The target is the divalent-cation tolerance protein CutA from Nitrososphaerota: MSKAKAVIVVSTFSTEESAAEIGKKLVEKGLCACVNFTKIRSIYSWKGRVEDQPEYIAFFKVAKGSAKALKEELARVHPYDVPEIVEIKMSDVSKPYLSWLVDAESAHRVAKKRDHPSKR

The starting binder is a nanobody, numbered sequentially along its chain: QVQLQESGGGLVQPGGSLRLSCAASGRSISSDTMSWFRQAPGKEREFVAVANWRKGNTFYADSVQGRFTVSRDDAKNTVYLQMNSLKPEDTAVYYCAIQPSKPFAAGDIYWGQGTQVTVSA

This is the structural model for those sequences.
Amino acid sequence: MSKAKAVIVVSTFSTEESAAEIGKKLVEKGLCACVNFTKIRSIYSWKGRVEDQPEYIAFFKVAKGSAKALKEELARVHPYDVPEIVEIKMSDVSKPYLSWLVDAESAHRVAKKRDHPSKR
Amino acid sequence: QVQLQESGGGLVQPGGSLRLSCAASGRSISSDTMSWFRQAPGKEREFVAVANWRKGNTFYADSVQGRFTVSRDDAKNTVYLQMNSLKPEDTAVYYCAIQPSKPFAAGDIYWGQGTQVTVSA
Repeated sequence: MSKAKAVIVVSTFSTEESAAEIGKKLVEKGLCACVNFTKIRSIYSWKGRVEDQPEYIAFFKVAKGSAKALKEELARVHPYDVPEIVEIKMSDVSKPYLSWLVDAESAHRVAKKRDHPSKR
Repeated sequence: QVQLQESGGGLVQPGGSLRLSCAASGRSISSDTMSWFRQAPGKEREFVAVANWRKGNTFYADSVQGRFTVSRDDAKNTVYLQMNSLKPEDTAVYYCAIQPSKPFAAGDIYWGQGTQVTVSA
């Protein structure tokens, strides 16, 4: 039998503050259930130099059926031109956590009242 | 050497407006990501706004959405933060920041020294 599925969408940010504010907005829109983020060191080549820079890695927990919408909005608002946006399959997810994840996304969407014409 | 100089802060009554300026020297800002942050006394620094001019997008913190607007004047190499409908909660030191053009990752972040905005009767 098929199972409900969830994924992790990974992205990185230059500051903790942008990760937090963008993450909050995406959760509030019901585009993911939660986001965790932490400081990391990123080592990469750029213009002939090896860079060693702090970044903030974010793990967005999202139902598989919402992942496309999450990735599209993240790409739209992300400060980087070509941000890291990587979907990681969750090979197994405990049933209570998966249920919470799906319910959390739906609760934000249902609870949010839309004000269409007068607020564009 | 890249330098950022903020100006335009001050004391204003609730409901008032201010325009902050962030003048850059040492590089053209036309291809940079430009951001505004703020820090109130005893609080963590928080994000206010970011503009990626190459990508053509801006993003605002929920607390300022609809009240604050980022703009730029490329001829003056200056970014602005227009702040309308100011509230006491907007009281903070405001910082601009630029990140040189790296399309895919963080690079050096250059910070201004900050300008004080105080909203009180």

Nothing here has been tested at the bench; all structures and effects on binding are a model's predictions.

We begin by giving the nanobody arginine in place of Phe59, phenylalanine in place of Asp108 and tryptophan in place of Ile109. Phe59, in CDR2, rests against the target's Glu21, Ile22, Lys25 and Val77; in CDR3, Asp108 hydrogen-bonds to its Gln53 and Ile109 grazes its Ser14 and Thr15. If these mutations are introduced, the predicted verdict is severe impairment. No reliable complex emerges, so we can only suspect that arginine suits the partly greasy patch poorly.

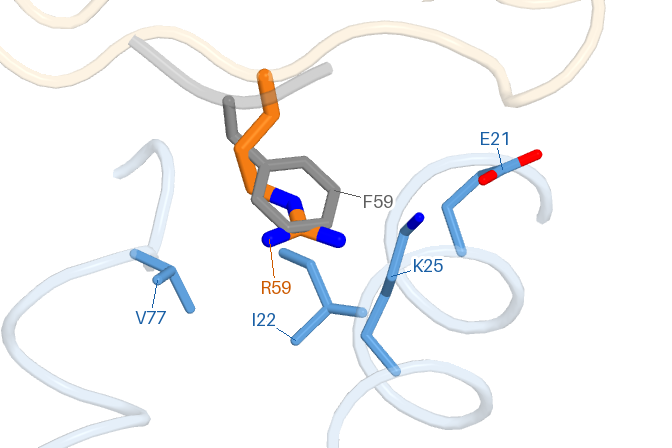
Arginine in place of Phe59 beside the target's Glu21, Ile22, Lys25 and Val77, with old side chains gray, new ones orange and target residues blue. The close-ups each come from a single predicted structure, whose polar contacts are dashed; the text counts only contacts that most of the models share.

Next come phenylalanine in place of Lys55, serine in place of Lys102 and tyrosine in place of Phe104. Lys55, in CDR2, hydrogen-bonds to the target's backbone at Ala75, His78 and Tyr80. The two CDR3 residues lie against its Tyr44 and Trp46, with Lys102 also salt-bridging its Glu51. Placed in the starting design, these mutations shift predicted binding very unfavorably. The docking becomes uncertain, perhaps because neither replacement can reproduce a lysine's charged interactions.

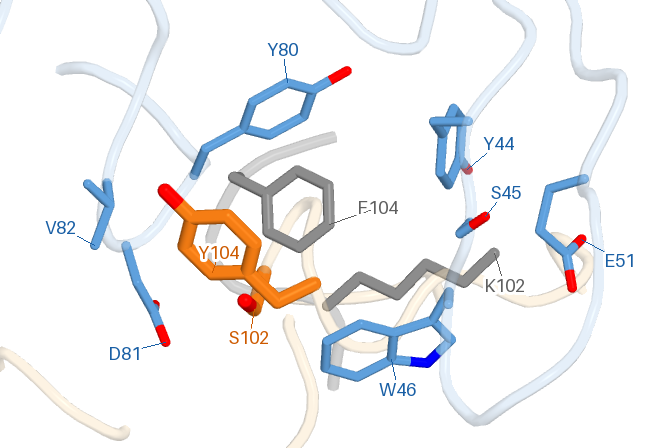
Tyrosine in place of Phe104 and serine in place of Lys102, laid onto the earlier pose near the target's Tyr44, Trp46 and Glu51.

Now take threonine in place of Asn57, glutamate in place of Gln99 and glycine in place of Ala105. The originals meet the target's Arg76 backbone, Ser14 and Tyr44, respectively. Against the current lead, still the starting design, this variant roughly ties on predicted affinity and is set aside. Glu99 keeps the hydrogen bond to Ser14, while the other two contacts fade; gains elsewhere may compensate.

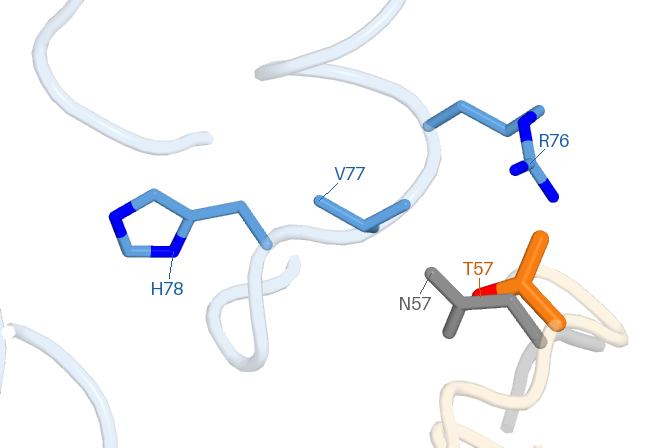
Threonine in place of Asn57, near the target's Arg76, Val77 and His78.

The next variant has tyrosine in place of Lys55, serine in place of Asn57 and serine in place of Asp108, all positions that hydrogen-bond to the target. It seems, in the model, to bind far less strongly than the current lead. Again we cannot trust the docking. An aromatic at 55 may forfeit lysine's grip on the target's backbone, though that mutation is never tested alone.

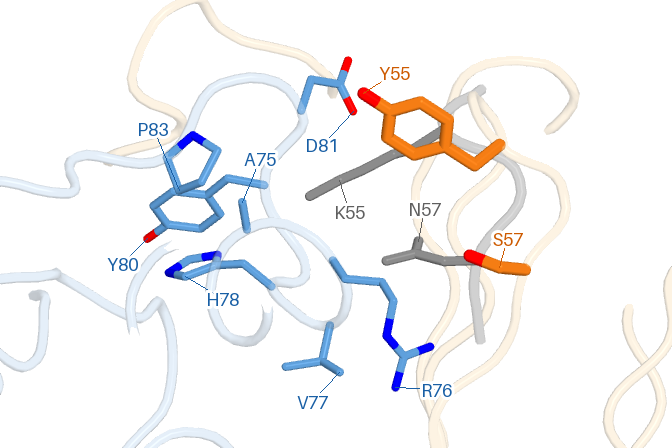
Tyrosine in place of Lys55 and serine in place of Asn57, laid onto the earlier pose near the target's Ala75, Arg76, His78 and Tyr80.

Consider histidine in place of Ala105, which sits against the target's Tyr44. If the binder undergoes this mutation, its complex is expected to form more readily, and we carry it forward. Histidine keeps the Tyr44 contact and adds a hydrogen bond to the target's Glu55. A polar ring likely suits a site offering both an aromatic and an acid. The neighboring Phe104 trades the target's Tyr44 and Trp46 for Val82.

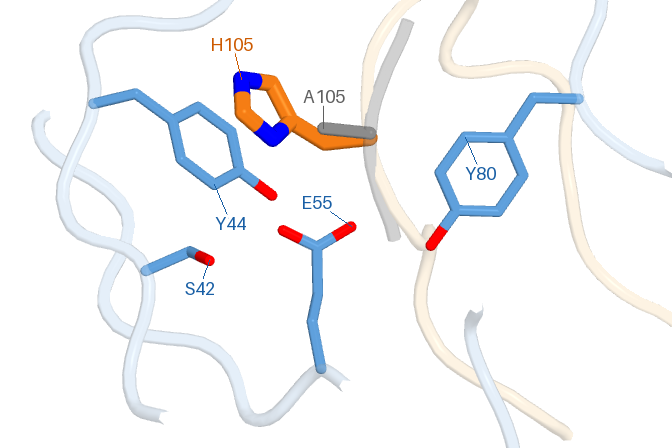
Histidine in place of Ala105, beside the target's Tyr44 and Glu55.

To that design we add isoleucine in place of Thr33, glutamate in place of Pro100 and arginine in place of Lys102. Thr33, in CDR1, brushes the target's Pro79, Pro100 has no lasting contact, and Lys102 engages its Tyr44, Trp46 and Glu51. In this variant the modelled bond with the target is stronger, so all three stay. Ile33 nestles against the target's Pro79 and Tyr80, Glu100 skims Trp46, and Arg102 preserves the Tyr44 hydrogen bond and Glu51 salt bridge. The added hydrophobic contact may help, but the credit cannot be divided.

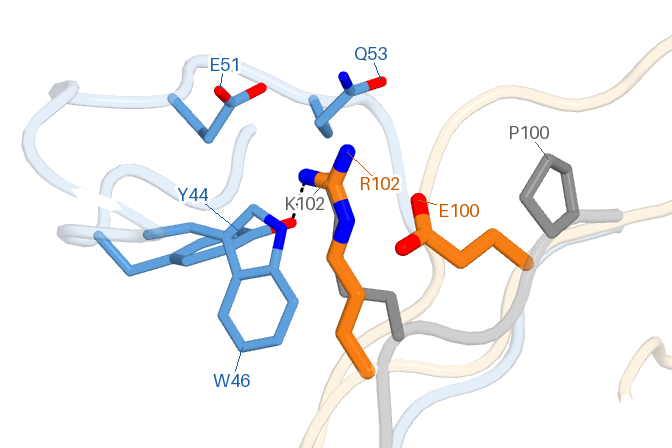
Arginine in place of Lys102 and glutamate in place of Pro100, near the target's Tyr44, Trp46 and Glu51.

What about phenylalanine in place of Asp32, serine in place of Asn57 and glycine in place of His105? Asp32 has no regular partner, Asn57 bonds to the target's backbone at Arg76 and His78, and His105 holds its Tyr44 and Glu55. With these introduced, the predicted verdict is impairment. Phe32 finds no partner either, and the smaller residues give up those hydrogen bonds, a plausible cause.

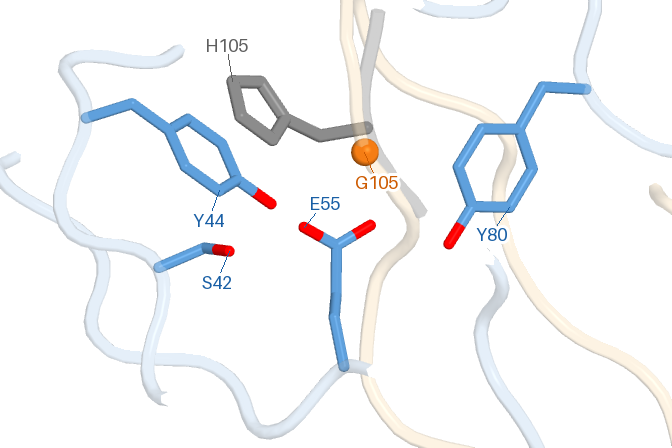
Glycine in place of His105, near the target's Tyr44 and Glu55.

We turn to glycine in place of Arg54, alanine in place of Phe59 and arginine in place of Glu100. Arg54, in CDR2, salt-bridges the target's Asp81, Phe59 covers the patch around its Ile22 and Val77, and Glu100 skims its Trp46. Placed in the current lead, these shift computed binding sharply for the worse. None of the replacements holds a contact, and the framework's Ala61 loses the target's Glu21. Uncovering the hydrophobic patch is probably part of the cost.

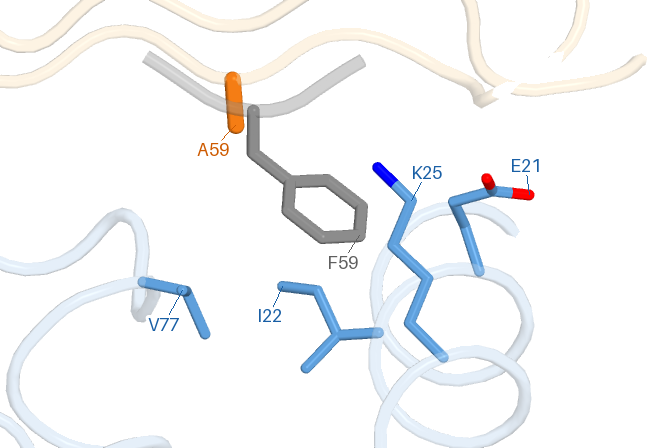
Alanine in place of Phe59, facing the target's Glu21, Ile22, Lys25 and Val77.

Next are glutamine in place of Arg54, tyrosine in place of Ser101 and proline in place of Ala106. The first two originals engage the target's Asp81, while Ala106 touches its Tyr80 and bonds through the backbone to its Tyr44. Against the current lead, this variant loses heavily on predicted affinity, with no dependable placement on the target. Proline lacks a backbone hydrogen to donate, and tyrosine may crowd the serine's space; either could contribute.

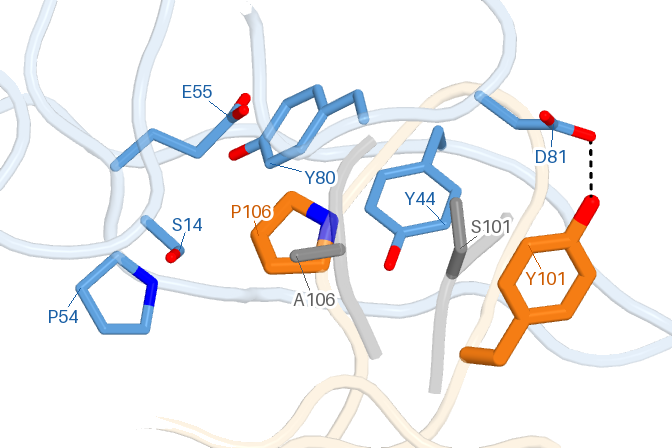
Proline in place of Ala106 and tyrosine in place of Ser101, near the target's Tyr44, Tyr80 and Asp81.

Now we try valine in place of Met34, glutamate in place of Gln99 and glycine in place of Phe104. Met34 is away from the contacts, Gln99 bonds to the target's Ser14, and Phe104 meets its Val82 with side chain and backbone. This variant seems to bind more strongly in the model, and becomes the current lead. Val34 makes no contact, and Glu99 keeps Ser14. Gly104 retains the Val82 backbone bond and adds one to the target's Thr12, while Glu100 gains a salt bridge to its Lys47. Glycine may let the loop settle closer, although its effect is not isolated.

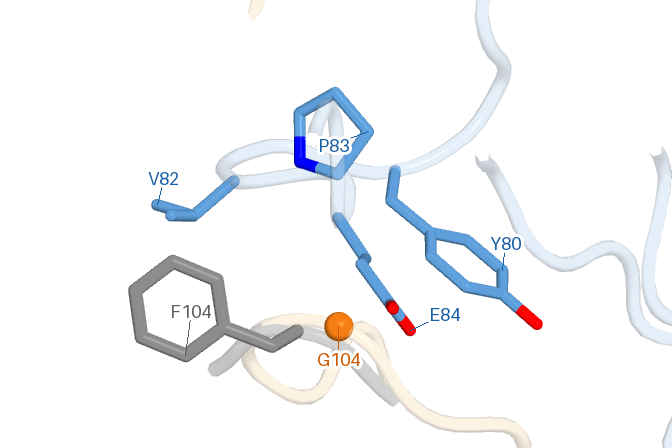
Glycine in place of Phe104, beside the target's Tyr80, Val82, Pro83 and Glu84.

Then come serine in place of Asn57, phenylalanine in place of Gly104 and arginine in place of His105. The originals hydrogen-bond to the target at Arg76 and His78, at Thr12 and Val82, and at Glu55, respectively. If the binder undergoes these mutations, its complex is expected to form about as readily, and the lead stands. The hydrogen bonds at 57 and 104 vanish, but Arg105 reaches the target's Thr12 and salt-bridges its Glu55 and Glu84, perhaps balancing the losses.

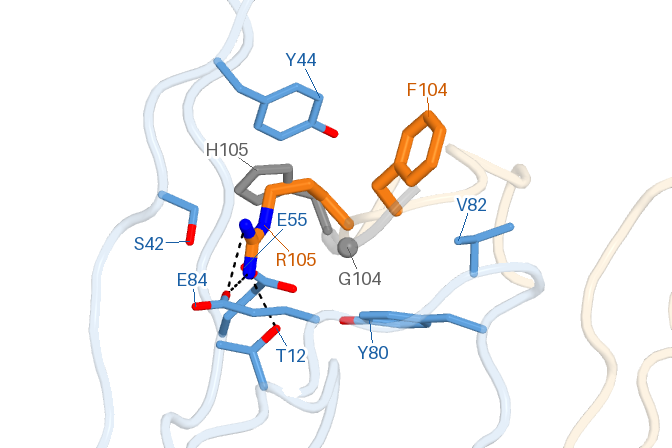
Arginine in place of His105 and phenylalanine in place of Gly104, near the target's Thr12, Glu55, Val82 and Glu84.

Here we have valine in place of Ile29, threonine in place of Asn57 and histidine in place of Ala106. Ile29 has no partner, Asn57 holds the target's backbone, and Ala106 lies against its Ser14 and Glu55, with backbone bonds to its Tyr44, Glu55 and Tyr80. In this variant the predicted bond with the target is stronger, and we keep all three. Val29 remains unengaged, while Thr57 keeps the bond to the target's Arg76 and leans on Val77. His106 spreads across its Ser14, Glu55 and Tyr80 and hydrogen-bonds to Tyr44, Gln53 and Pro54. Fuller coverage at these two sites is a plausible explanation.

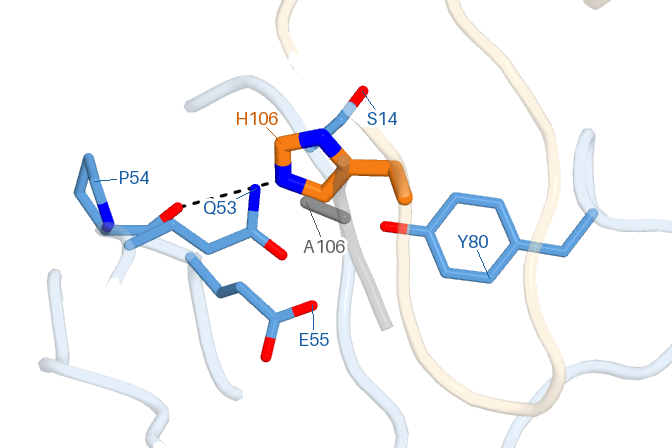
Histidine in place of Ala106, among the target's Ser14, Gln53, Pro54, Glu55 and Tyr80.

Take asparagine in place of Arg54, the salt-bridge partner of the target's Asp81. If it is introduced, the predicted verdict is essentially no change, and we retain arginine. Asn54 only brushes Asp81, so the bridge appears dispensable, perhaps because the binder's Asn52 and Ser101 also engage that residue.

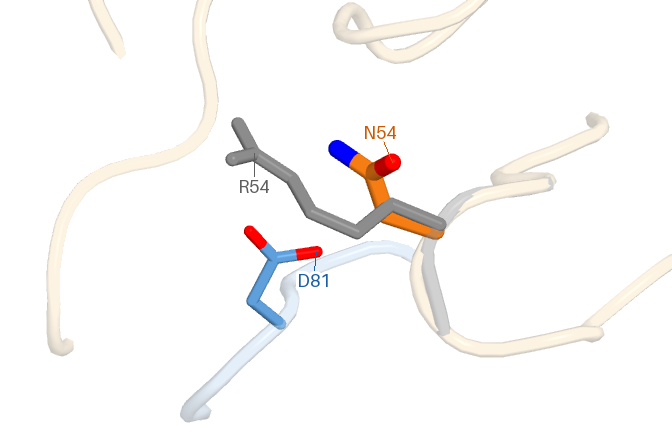
Asparagine in place of Arg54, beside the target's Asp81.

We move to tyrosine in place of His105, arginine in place of His106 and glycine in place of Asp108. Both histidines contact the target's Tyr44 and Glu55, while Asp108 now only grazes its Gln53. Placed in the current lead, these shift modelled binding unfavorably. Arg106 makes extensive contacts and Gly108 none. Tyr105 lies against the target's Ser42 and Tyr44 but loses Glu55, and Gly104 loses Thr12; those missing hydrogen bonds may outweigh the gains.

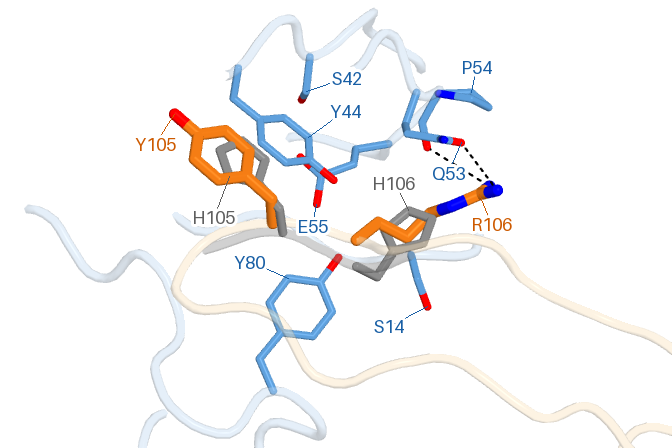
Arginine in place of His106 and tyrosine in place of His105, near the target's Ser42, Tyr44, Glu55 and Tyr80.

Consider histidine in place of Arg54, isoleucine in place of Phe59 and tyrosine in place of Gly104. The originals hold the target's Asp81, its Ile22 patch, and its Thr12 and Val82, respectively. Against the current lead, this variant loses on predicted affinity. His54 gives up the salt bridge, Ile59 reaches only the target's Lys25 and Val77, and Tyr104 touches Val82 without either backbone bond. Since asparagine is tolerated at 54, suspicion falls on the other two.

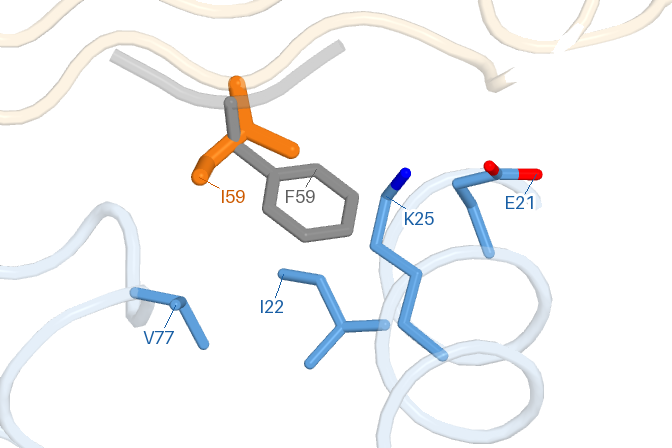
Isoleucine in place of Phe59, facing the target's Glu21, Ile22, Lys25 and Val77.

Now try alanine in place of Arg102, which lies along the target's Tyr44 and Trp46, hydrogen-bonding to the former and salt-bridging its Glu51. This variant seems, by prediction, to bind less strongly than the current lead. Only the Trp46 contact survives, suggesting that the long, positively charged side chain matters here.

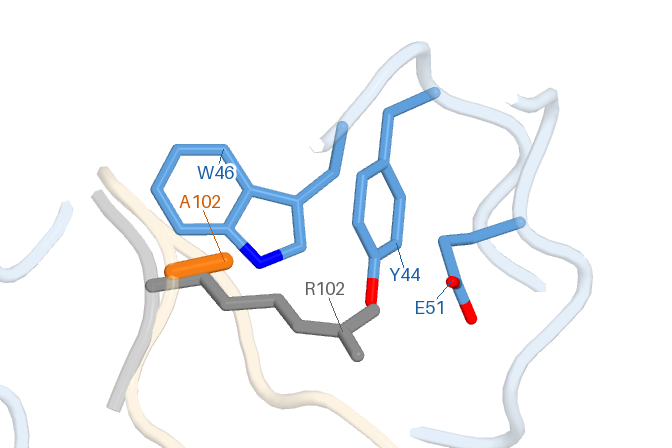
Alanine in place of Arg102, near the target's Tyr44, Trp46 and Glu51.

The best design overall is the variant that introduced Val29, Thr57 and His106, predicted to bind far better than the start, with a confidently modelled interface: QVQLQESGGGLVQPGGSLRLSCAASGRSVSSDIVSWFRQAPGKEREFVAVANWRKGTTFYADSVQGRFTVSRDDAKNTVYLQMNSLKPEDTAVYYCAIEESRPGHHGDIYWGQGTQVTVSA

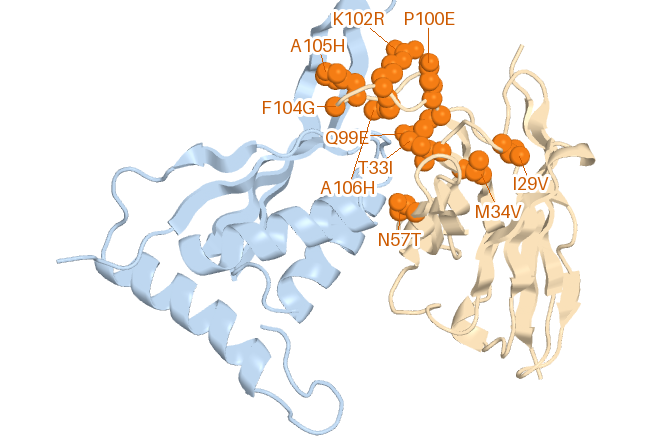
The final complex, with the target pale blue, the binder pale orange and side chains that differ from the start as orange spheres.

So what does CutA want? In CDR3, the predictions favor a long cation at 102 for the target's Tyr44, Trp46 and Glu51, and a polar ring at 105 bridging its Tyr44 and Glu55. These have support from single mutations. With less certainty, they favor glycine at 104 for backbone bonding and histidine at 106.

Elsewhere, the favored designs keep an aromatic at 59 over the target's Ile22 and Val77, lysine at 55 and threonine at 57 against its backbone, and a hydrophobic residue at 33 on its Pro79. The framework's Phe37, Arg45 and Phe47 meet the helix bearing the target's Glu17, but go untested. The salt bridge at 54 looks optional.

The predictions argue against truncating 102 and, from combined mutations only, against replacing Phe59, putting aromatics at 55, or pairing tyrosine at 101 with proline at 106.